User: The target is an HTH hxlR-type domain-containing protein: MSAMPAPRIGDAYNPNCPTRHILDRIGDKWAVLVLLSLKDGPVRFNLLRRRIGAISQKMLSQTLKSLERDGLVSRAAFATVPVTVEYRLTPLAGGLIGILDQITGWAEAHVGDIMAARRAHDTGVEAIAA

The starting nanobody, numbered sequentially along its chain, is: QVQLVESGGGLVQPGGSLRLSCAASGSTDDLVAMGWYRQAPGKQRELVAHILTDGDTNYADSVKGRFTISRDNAKNTVYLQMNSLKPEDTAVYYCNEARLSDDDDYDDDNGLYDSWGQGTQVTVSS

Modelled complex:
Amino acid sequence: MSAMPAPRIGDAYNPNCPTRHILDRIGDKWAVLVLLSLKDGPVRFNLLRRRIGAISQKMLSQTLKSLERDGLVSRAAFATVPVTVEYRLTPLAGGLIGILDQITGWAEAHVGDIMAARRAHDTGVEAIAA
Amino acid sequence: QVQLVESGGGLVQPGGSLRLSCAASGSTDDLVAMGWYRQAPGKQRELVAHILTDGDTNYADSVKGRFTISRDNAKNTVYLQMNSLKPEDTAVYYCNEARLSDDDDYDDDNGLYDSWGQGTQVTVSS
Repeated sequence: MSAMPAPRIGDAYNPNCPTRHILDRIGDKWAVLVLLSLKDGPVRFNLLRRRIGAISQKMLSQTLKSLERDGLVSRAAFATVPVTVEYRLTPLAGGLIGILDQITGWAEAHVGDIMAARRAHDTGVEAIAA
Repeated sequence: QVQLVESGGGLVQPGGSLRLSCAASGSTDDLVAMGWYRQAPGKQRELVAHILTDGDTNYADSVKGRFTISRDNAKNTVYLQMNSLKPEDTAVYYCNEARLSDDDDYDDDNGLYDSWGQGTQVTVSS
């Protein structure tokens, strides 16, 4: 056990590393919003769509499939009439939620400053007045 | 595009048995449930039985203990074994499949898309 156990294949700077797929999820706004919308328990598809807002059924379906493939979300189906389906976080996703809350919290707190900087950059009016 | 092909219907005497089968074409990746519904003349279509991909099942009260739904994963085929048939079981039986949908034209609480077969007649008559 003294050698480097498994190369740092979980290395984000290795372009073939599967870790980059996980970072892609963090960088995907729909995946982040789905994960955060599930933090308080299982949710049905249409309620997820309403909570997130402005997401198409196709995009939500594709996002949920990707998150399920990554093991971050699981689907439960019930033999009711009609069949019902709920989505929930897996235990693996539990450790990620706090991180995502902080990321979105930072974005919400600083969006005004970011937009002002963008306007200054795009118009050539540098942030002299700020 | 999923196609559902039913077979096994027919005329049978009360107390008899039939076995319906429904072969589904296409991938199983998005499949959530397969099942059987029936519609008698002048009645609404009703669930008979369905089976989830995890094997969980549900039956209409009127058929519990007489009908058994099963699925052959290798053939993507669902079966309905119908025993102790009664005249009240006379109907057109439709195979059904529920799948996850990613079509923007489809609005459903569960994000599911239902596909239906053309139906097979079951007649229970002396």

All structures and effects here are computed predictions, not experimental measurements.

The binder's Asp102, in CDR3, rests against the target's Lys58. Say whether asparagine in place of Asp102 raises predicted binding.

Advisor: It doesn't; it lowers it, and the mutant has no reliable pose. Asparagine is similar in size but neutral, so losing a negative charge beside the lysine may be the cost in this arrangement of the loop.

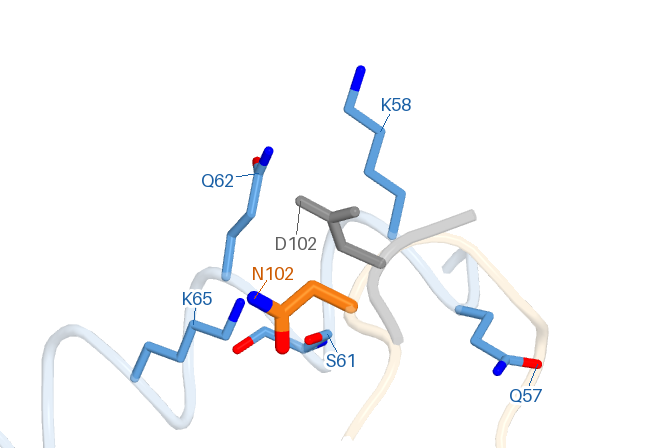
Asparagine in place of Asp102, overlaid on the baseline pose near target Lys58 and Lys65, with the old side chain gray, the new one orange and target residues blue. Throughout, dashed lines are the polar contacts of just the one model drawn; the description keeps to bonds found in a majority of the models.

User: Take threonine in place of Asp102 and alanine in place of Leu112, which lies against target Val83 and Val85. Does this mutant hold on as well as before?

Advisor: No, it is predicted to hold on far less well, and its placement is uncertain. It gives up both a charge and hydrophobic bulk, and either loss could matter.

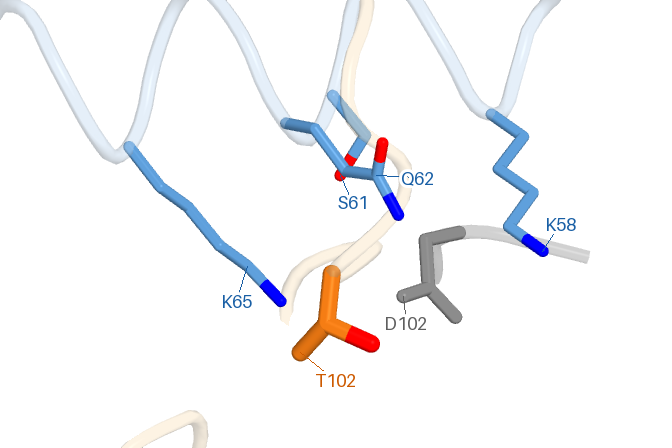
Threonine in place of Asp102, overlaid on the baseline pose near target Lys58 and Lys65.

User: Binder Asn58 hydrogen-bonds to the backbone of target Ala79, Tyr106 uses its own backbone to bond with target Gln57, and Asn110 bonds to the backbone of target Val83 and Val85. With phenylalanine in place of Asn58, valine in place of Tyr106 and aspartate in place of Asn110, would the complex be more or less stable?

Advisor: Less stable, in the prediction. No dependable pose emerges, so contacts can't show which mutation is responsible.

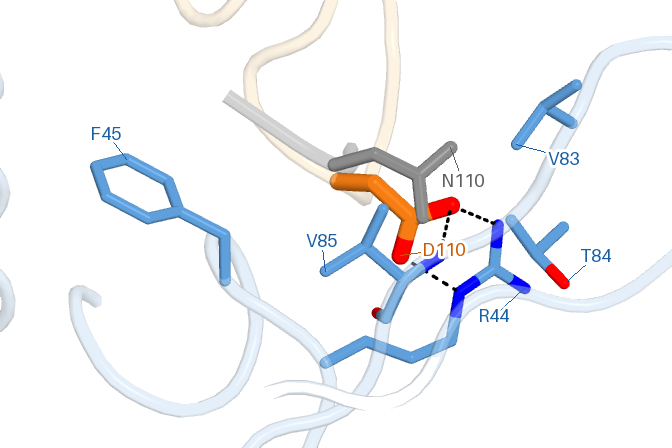
Aspartate in place of Asn110, near target Arg44, Val83 and Val85.

User: Binder Leu52, in CDR2, nestles against target Ala77, Phe78, Ala79 and Val83. Asp109 shares a backbone hydrogen bond with target Asn46, and Gly111 grazes target Phe45 and Gln57. Can I order phenylalanine in place of Leu52, serine in place of Asp109 and phenylalanine in place of Gly111 without worrying about losing binding?

Advisor: No, predicted binding drops sharply, with no trustworthy pose. The added rings may crowd the interface, though the serine could contribute too.

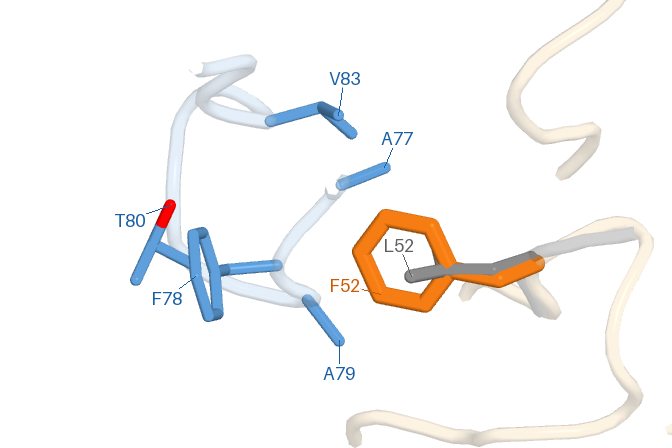
Phenylalanine in place of Leu52, overlaid on the baseline pose near target Ala77, Phe78, Ala79 and Val83.

User: Binder Val32, in CDR1, brushes target Ala77, Val83 and Val85, while Thr57 skims target Ala79. Is phenylalanine in place of Val32, with serine in place of Thr57 and phenylalanine in place of Asp109, an upgrade?

Advisor: No, a large predicted downgrade, and the binding geometry is unresolved. Light contact need not mean there is room for a ring, but none of these mutations is isolated.

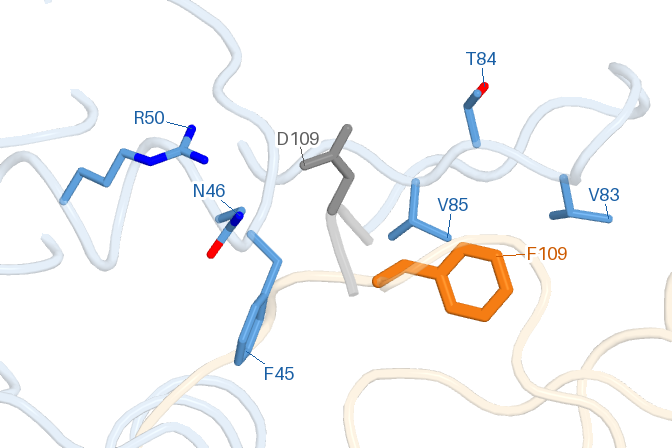
Phenylalanine in place of Asp109, overlaid on the baseline pose near target Phe45, Asn46 and Arg50.

User: Binder Asp108 only just reaches target Phe45, Asn46 and Gln57. Say whether glutamate in place of Asp108 raises predicted binding.

Advisor: It doesn't; it lowers it, leaving no convincing pose. The charge is unchanged, so perhaps the longer side chain suits this stretch of loop poorly.

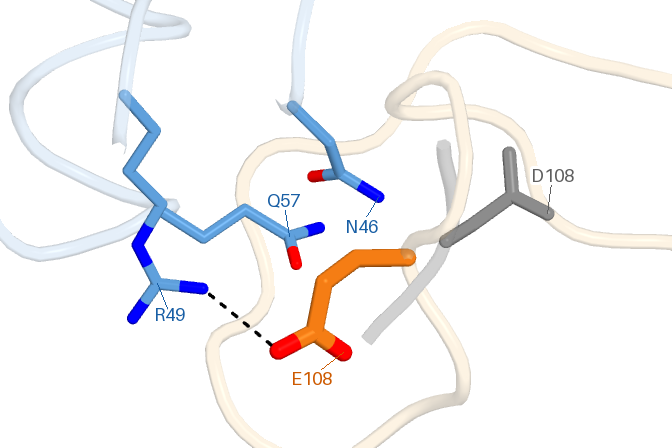
Glutamate in place of Asp108, near target Asn46, Arg49 and Gln57.

User: Binder Leu100 leans on target Arg75. With proline in place of Leu100, and glutamate in place of Asp109 beside target Asn46, does the mutant still hold on as well?

Advisor: No, the modelled hold is weaker and the pose is in doubt. Proline restricts the backbone and might distort CDR3, but this pair can't separate its effect from the glutamate's.

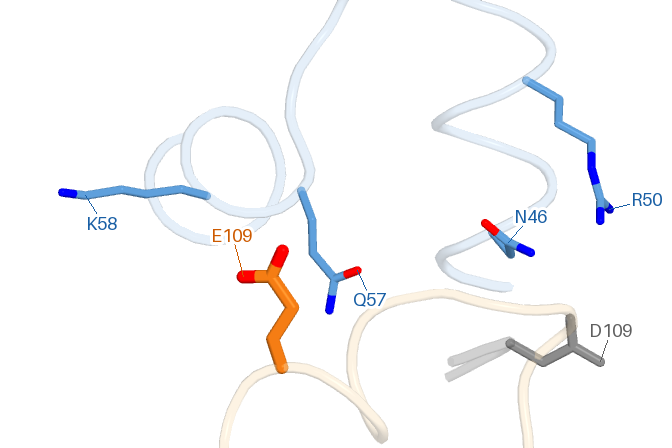
Glutamate in place of Asp109, overlaid on the baseline pose near target Asn46 and Arg50.

User: If only threonine in place of Asp102 went in, next to target Lys58, would the complex be more or less stable?

Advisor: Much less stable, as computed, and without a credible pose. Threonine therefore does heavy damage even with Leu112 intact. It fares worse than asparagine, suggesting that its branched shape adds to the cost of losing the charge.

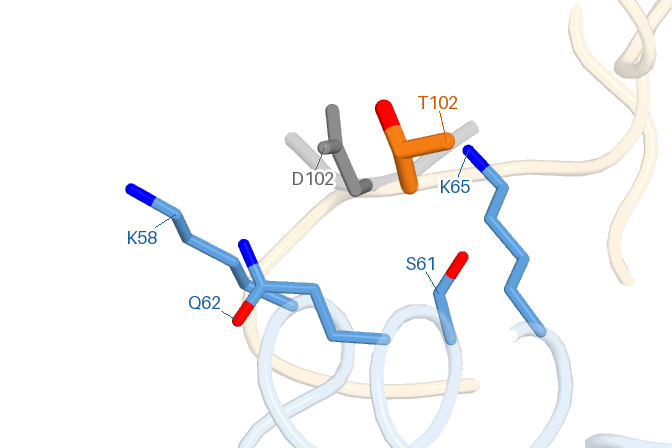
Threonine in place of Asp102, overlaid on the baseline pose near target Lys58, Ser61 and Lys65.

User: Return to binder Tyr106 by target Gln57, Asn110 along target Val83 to Val85, and Gly111 near target Phe45. Can I order valine in place of Tyr106, aspartate in place of Asn110 and asparagine in place of Gly111 without losing binding?

Advisor: Yes, predicted binding improves, and this becomes the baseline. Asp110 forms a salt bridge with target Arg44 and hydrogen-bonds to the backbone of Phe45 and Asn46. Binder Asn111 lies against target Phe45 and bonds to Gln57, while Val106 has no lasting contact.

Binder Asp108 also gains a bond to target Gln57, though Asp109 loses its backbone bond and Asp102 eases off target Lys58. The new charge pairing and polar contacts plausibly outweigh the losses, but the mutations share the credit.

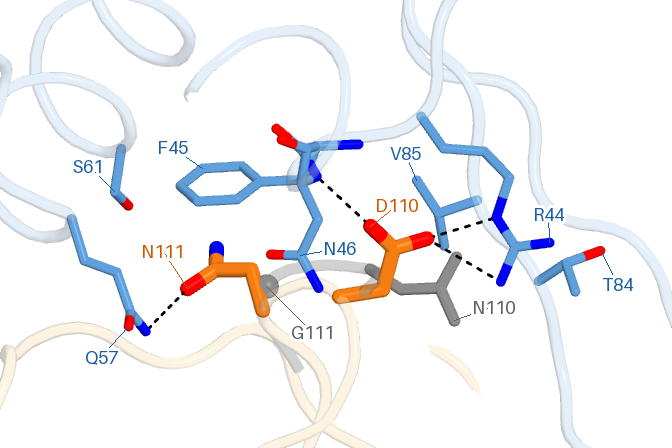
Aspartate in place of Asn110 and asparagine in place of Gly111, near target Arg44, Phe45, Asn46 and Gln57.

User: Binder Asp102 now only grazes target Lys58 and Lys65. Is asparagine in place of Asp102 an upgrade here?

Advisor: No, more of a sidegrade in the prediction, so the baseline stays. Asn102 hydrogen-bonds to target Ser61 and Lys65. Those bonds may offset the missing charge now that the loop sits differently, whereas the same mutation hurt the starting design.

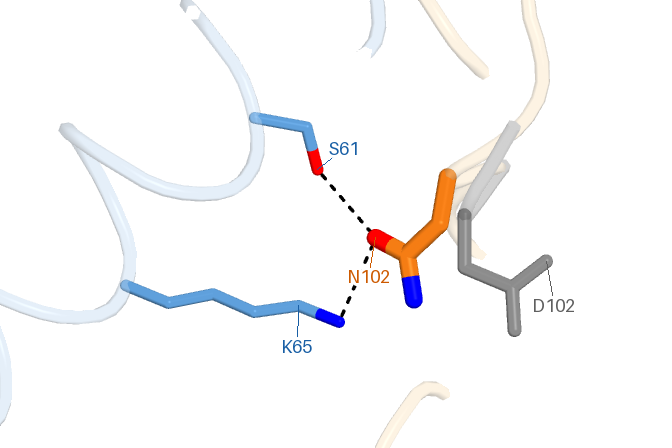
Asparagine in place of Asp102, near target Ser61 and Lys65.

User: The backbone of binder Ser101 hydrogen-bonds to target Ser61. Say whether leucine in place of Ser101 raises predicted binding.

Advisor: It doesn't; it lowers it greatly, and no firm pose is found. Leucine could make the same backbone bond, so that contact doesn't explain the drop. Its bulk may be awkward in this version of the loop.

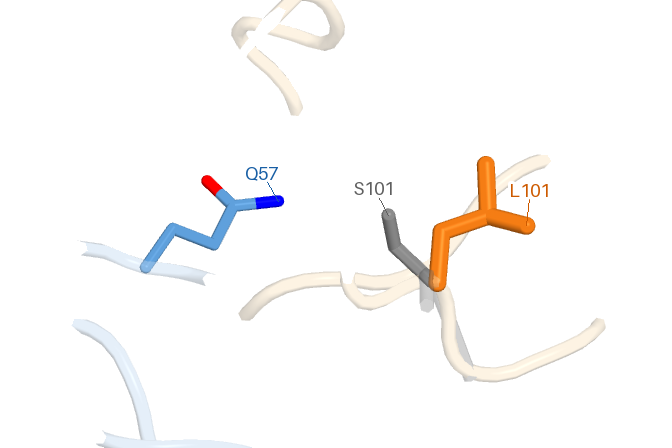
Leucine in place of Ser101, near target Gln57.

User: Binder Asp109 is now just within reach of target Asn46. With glutamate in place of Asp109 alone, does the mutant hold on as well as before?

Advisor: Yes, and even better by prediction, making it the new baseline. Glu109 forms a salt bridge with target Arg50, rests on Arg44 and restores the backbone bond to Asn46. The backbones of binder Val106 and Asp108 bond to target Gln57 and Asn46 respectively, although Asp108 loses its bond to Gln57.

The extra methylene probably lets the acid reach Arg50. Its earlier poor showing may reflect the accompanying proline or the different loop.

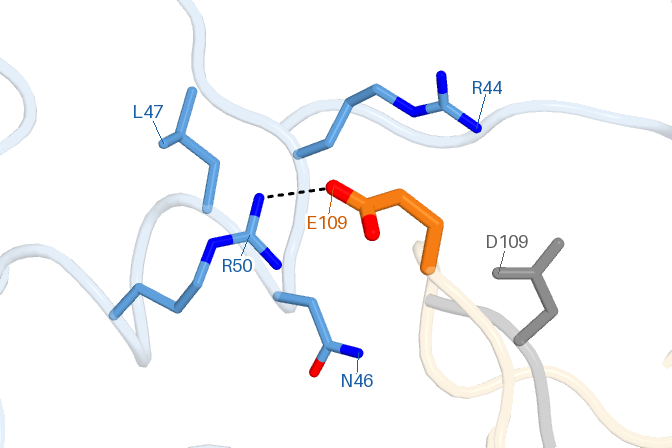
Glutamate in place of Asp109, near target Arg44, Asn46 and Arg50.

User: Binder Asn58 still touches target Ala79 and bonds to its backbone. If phenylalanine in place of Asn58 went in alone, would the complex be more or less stable?

Advisor: About equally stable, as modelled, and the baseline is unchanged. The ring covers target Ala79 and Val81, but both position 58 and binder His50 lose their bonds to the Ala79 backbone. Hydrophobic contact seems to replace hydrogen bonding at roughly equal value.

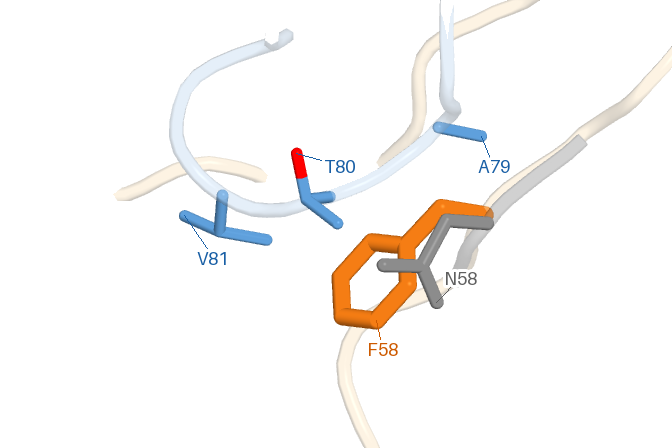
Phenylalanine in place of Asn58, near target Ala79, Thr80 and Val81.

User: The backbones of binder Ser101 and Asp105 bond to target Ser61 and Gln57 respectively, and Asp110 pairs with target Arg44. Can I order leucine in place of Ser101, serine in place of Asp105 and tyrosine in place of Asp110 without losing binding?

Advisor: No, binding is expected to drop, so the baseline stands. Leu101 keeps the backbone bond, but Ser105 has no persistent contact. Tyr110 lies on target Arg44, Thr84 and Val85 without the salt bridge. Binder Glu109 picks up Arg44 and Asp107 pairs with target Arg49, apparently without making up the difference. The decline is smaller than with the leucine alone on the previous baseline, so its cost may depend on its neighbours.

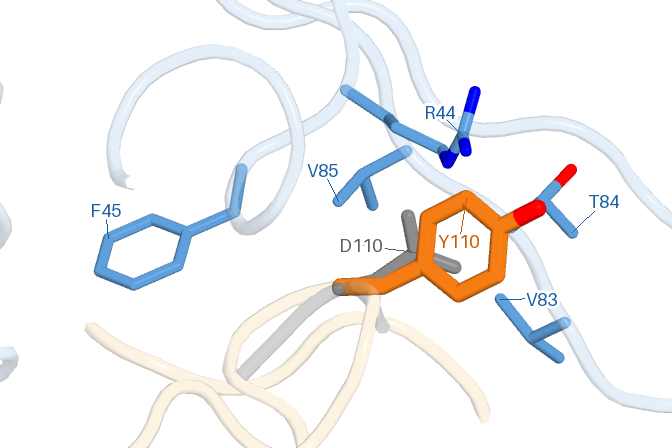
Tyrosine in place of Asp110, near target Arg44, Thr84 and Val85.

User: Binder Ala98 has no regular target contact, Val106 bonds through its backbone to target Gln57, and Asn111 sits on target Phe45. Is leucine in place of Ala98, with asparagine in place of Val106 and proline in place of Asn111, an upgrade?

Advisor: No, a steep predicted downgrade with no settled pose, and it is set aside. Proline could bend the loop away from Phe45, but the other mutations may be involved too.

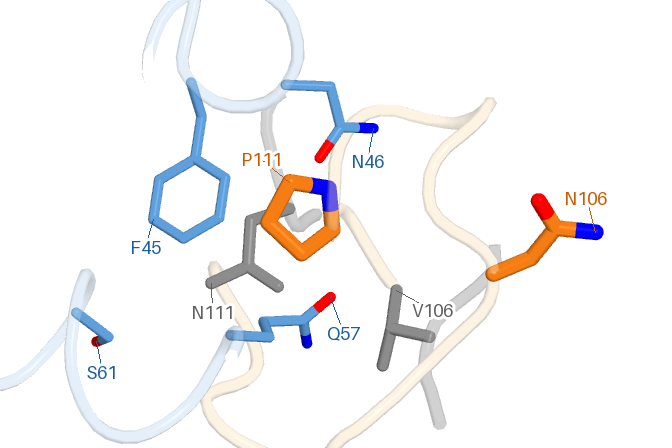
Proline in place of Asn111 and asparagine in place of Val106, near target Phe45, Asn46 and Gln57.

User: Binder Leu52 contacts target Ala77 to Ala79 and Val83, while Asp56 skims Ala79. Say whether valine in place of Leu52, with alanine in place of Asp56, raises predicted binding.

Advisor: It does, and both join the baseline. Val52 gives up target Phe78 but keeps the other contacts, and Ala56 still only skims Ala79. In CDR1, Val32 and Ala33 settle onto target Val85 and Val83, and the Asp29 backbone bonds to target Arg75. A smaller residue at 52 may let CDR1 approach, though removing the charge at 56 could also help.

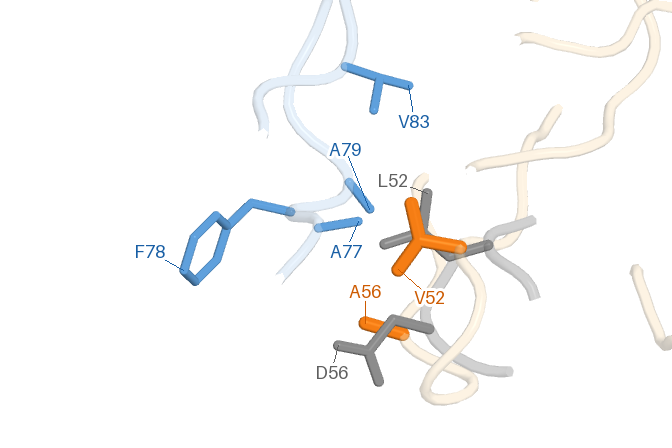
Valine in place of Leu52 and alanine in place of Asp56, near target Ala77, Phe78, Ala79 and Val83.

User: Which design is best overall?

Advisor: The one carrying Val52, Ala56, Val106, Glu109, Asp110 and Asn111: QVQLVESGGGLVQPGGSLRLSCAASGSTDDLVAMGWYRQAPGKQRELVAHIVTDGATNYADSVKGRFTISRDNAKNTVYLQMNSLKPEDTAVYYCNEARLSDDDDVDDEDNLYDSWGQGTQVTVSS

Its predicted binding is far better than the starting design's, though the modelled interface is only moderately certain.

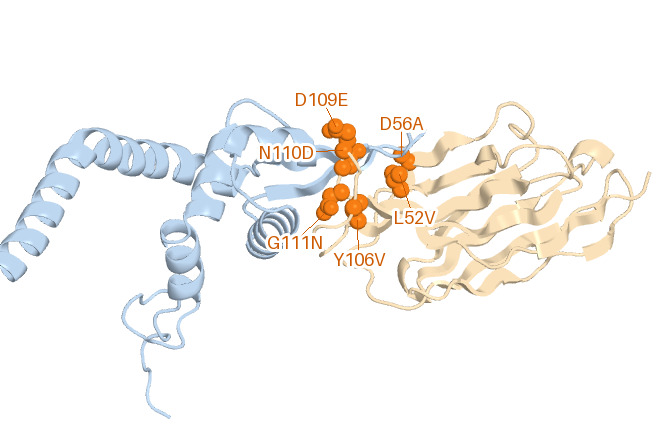
The whole final complex, with the target pale blue, the binder pale orange and side chains that differ from the start as orange spheres.

User: What does this target want from a binder?

Advisor: The predictions favor acids facing its basic residues: a long glutamate at binder position 109 for Arg50, aspartate at 110 for Arg44, and Asp30 and Asp102 for Lys65. Binder Asn111 offers an amide to target Gln57 while resting on Phe45, and the CDR3 backbone bonds to target Asn46, Gln57 and Ser61.

The target's patch from Ala77 to Val85 suits modest hydrophobic side chains, supplied by binder Val32, Ala33, Leu47, Val52 and Leu112. Binder His50 and Asn58 bond to its backbone, though phenylalanine serves about as well at 58.

The predictions argue against threonine at binder position 102, glutamate at 108 and leucine at 101. Prolines at 100 or 111 and aromatic rings at 32, 52 or 109 to 111 also call for caution, although they appear only alongside other mutations.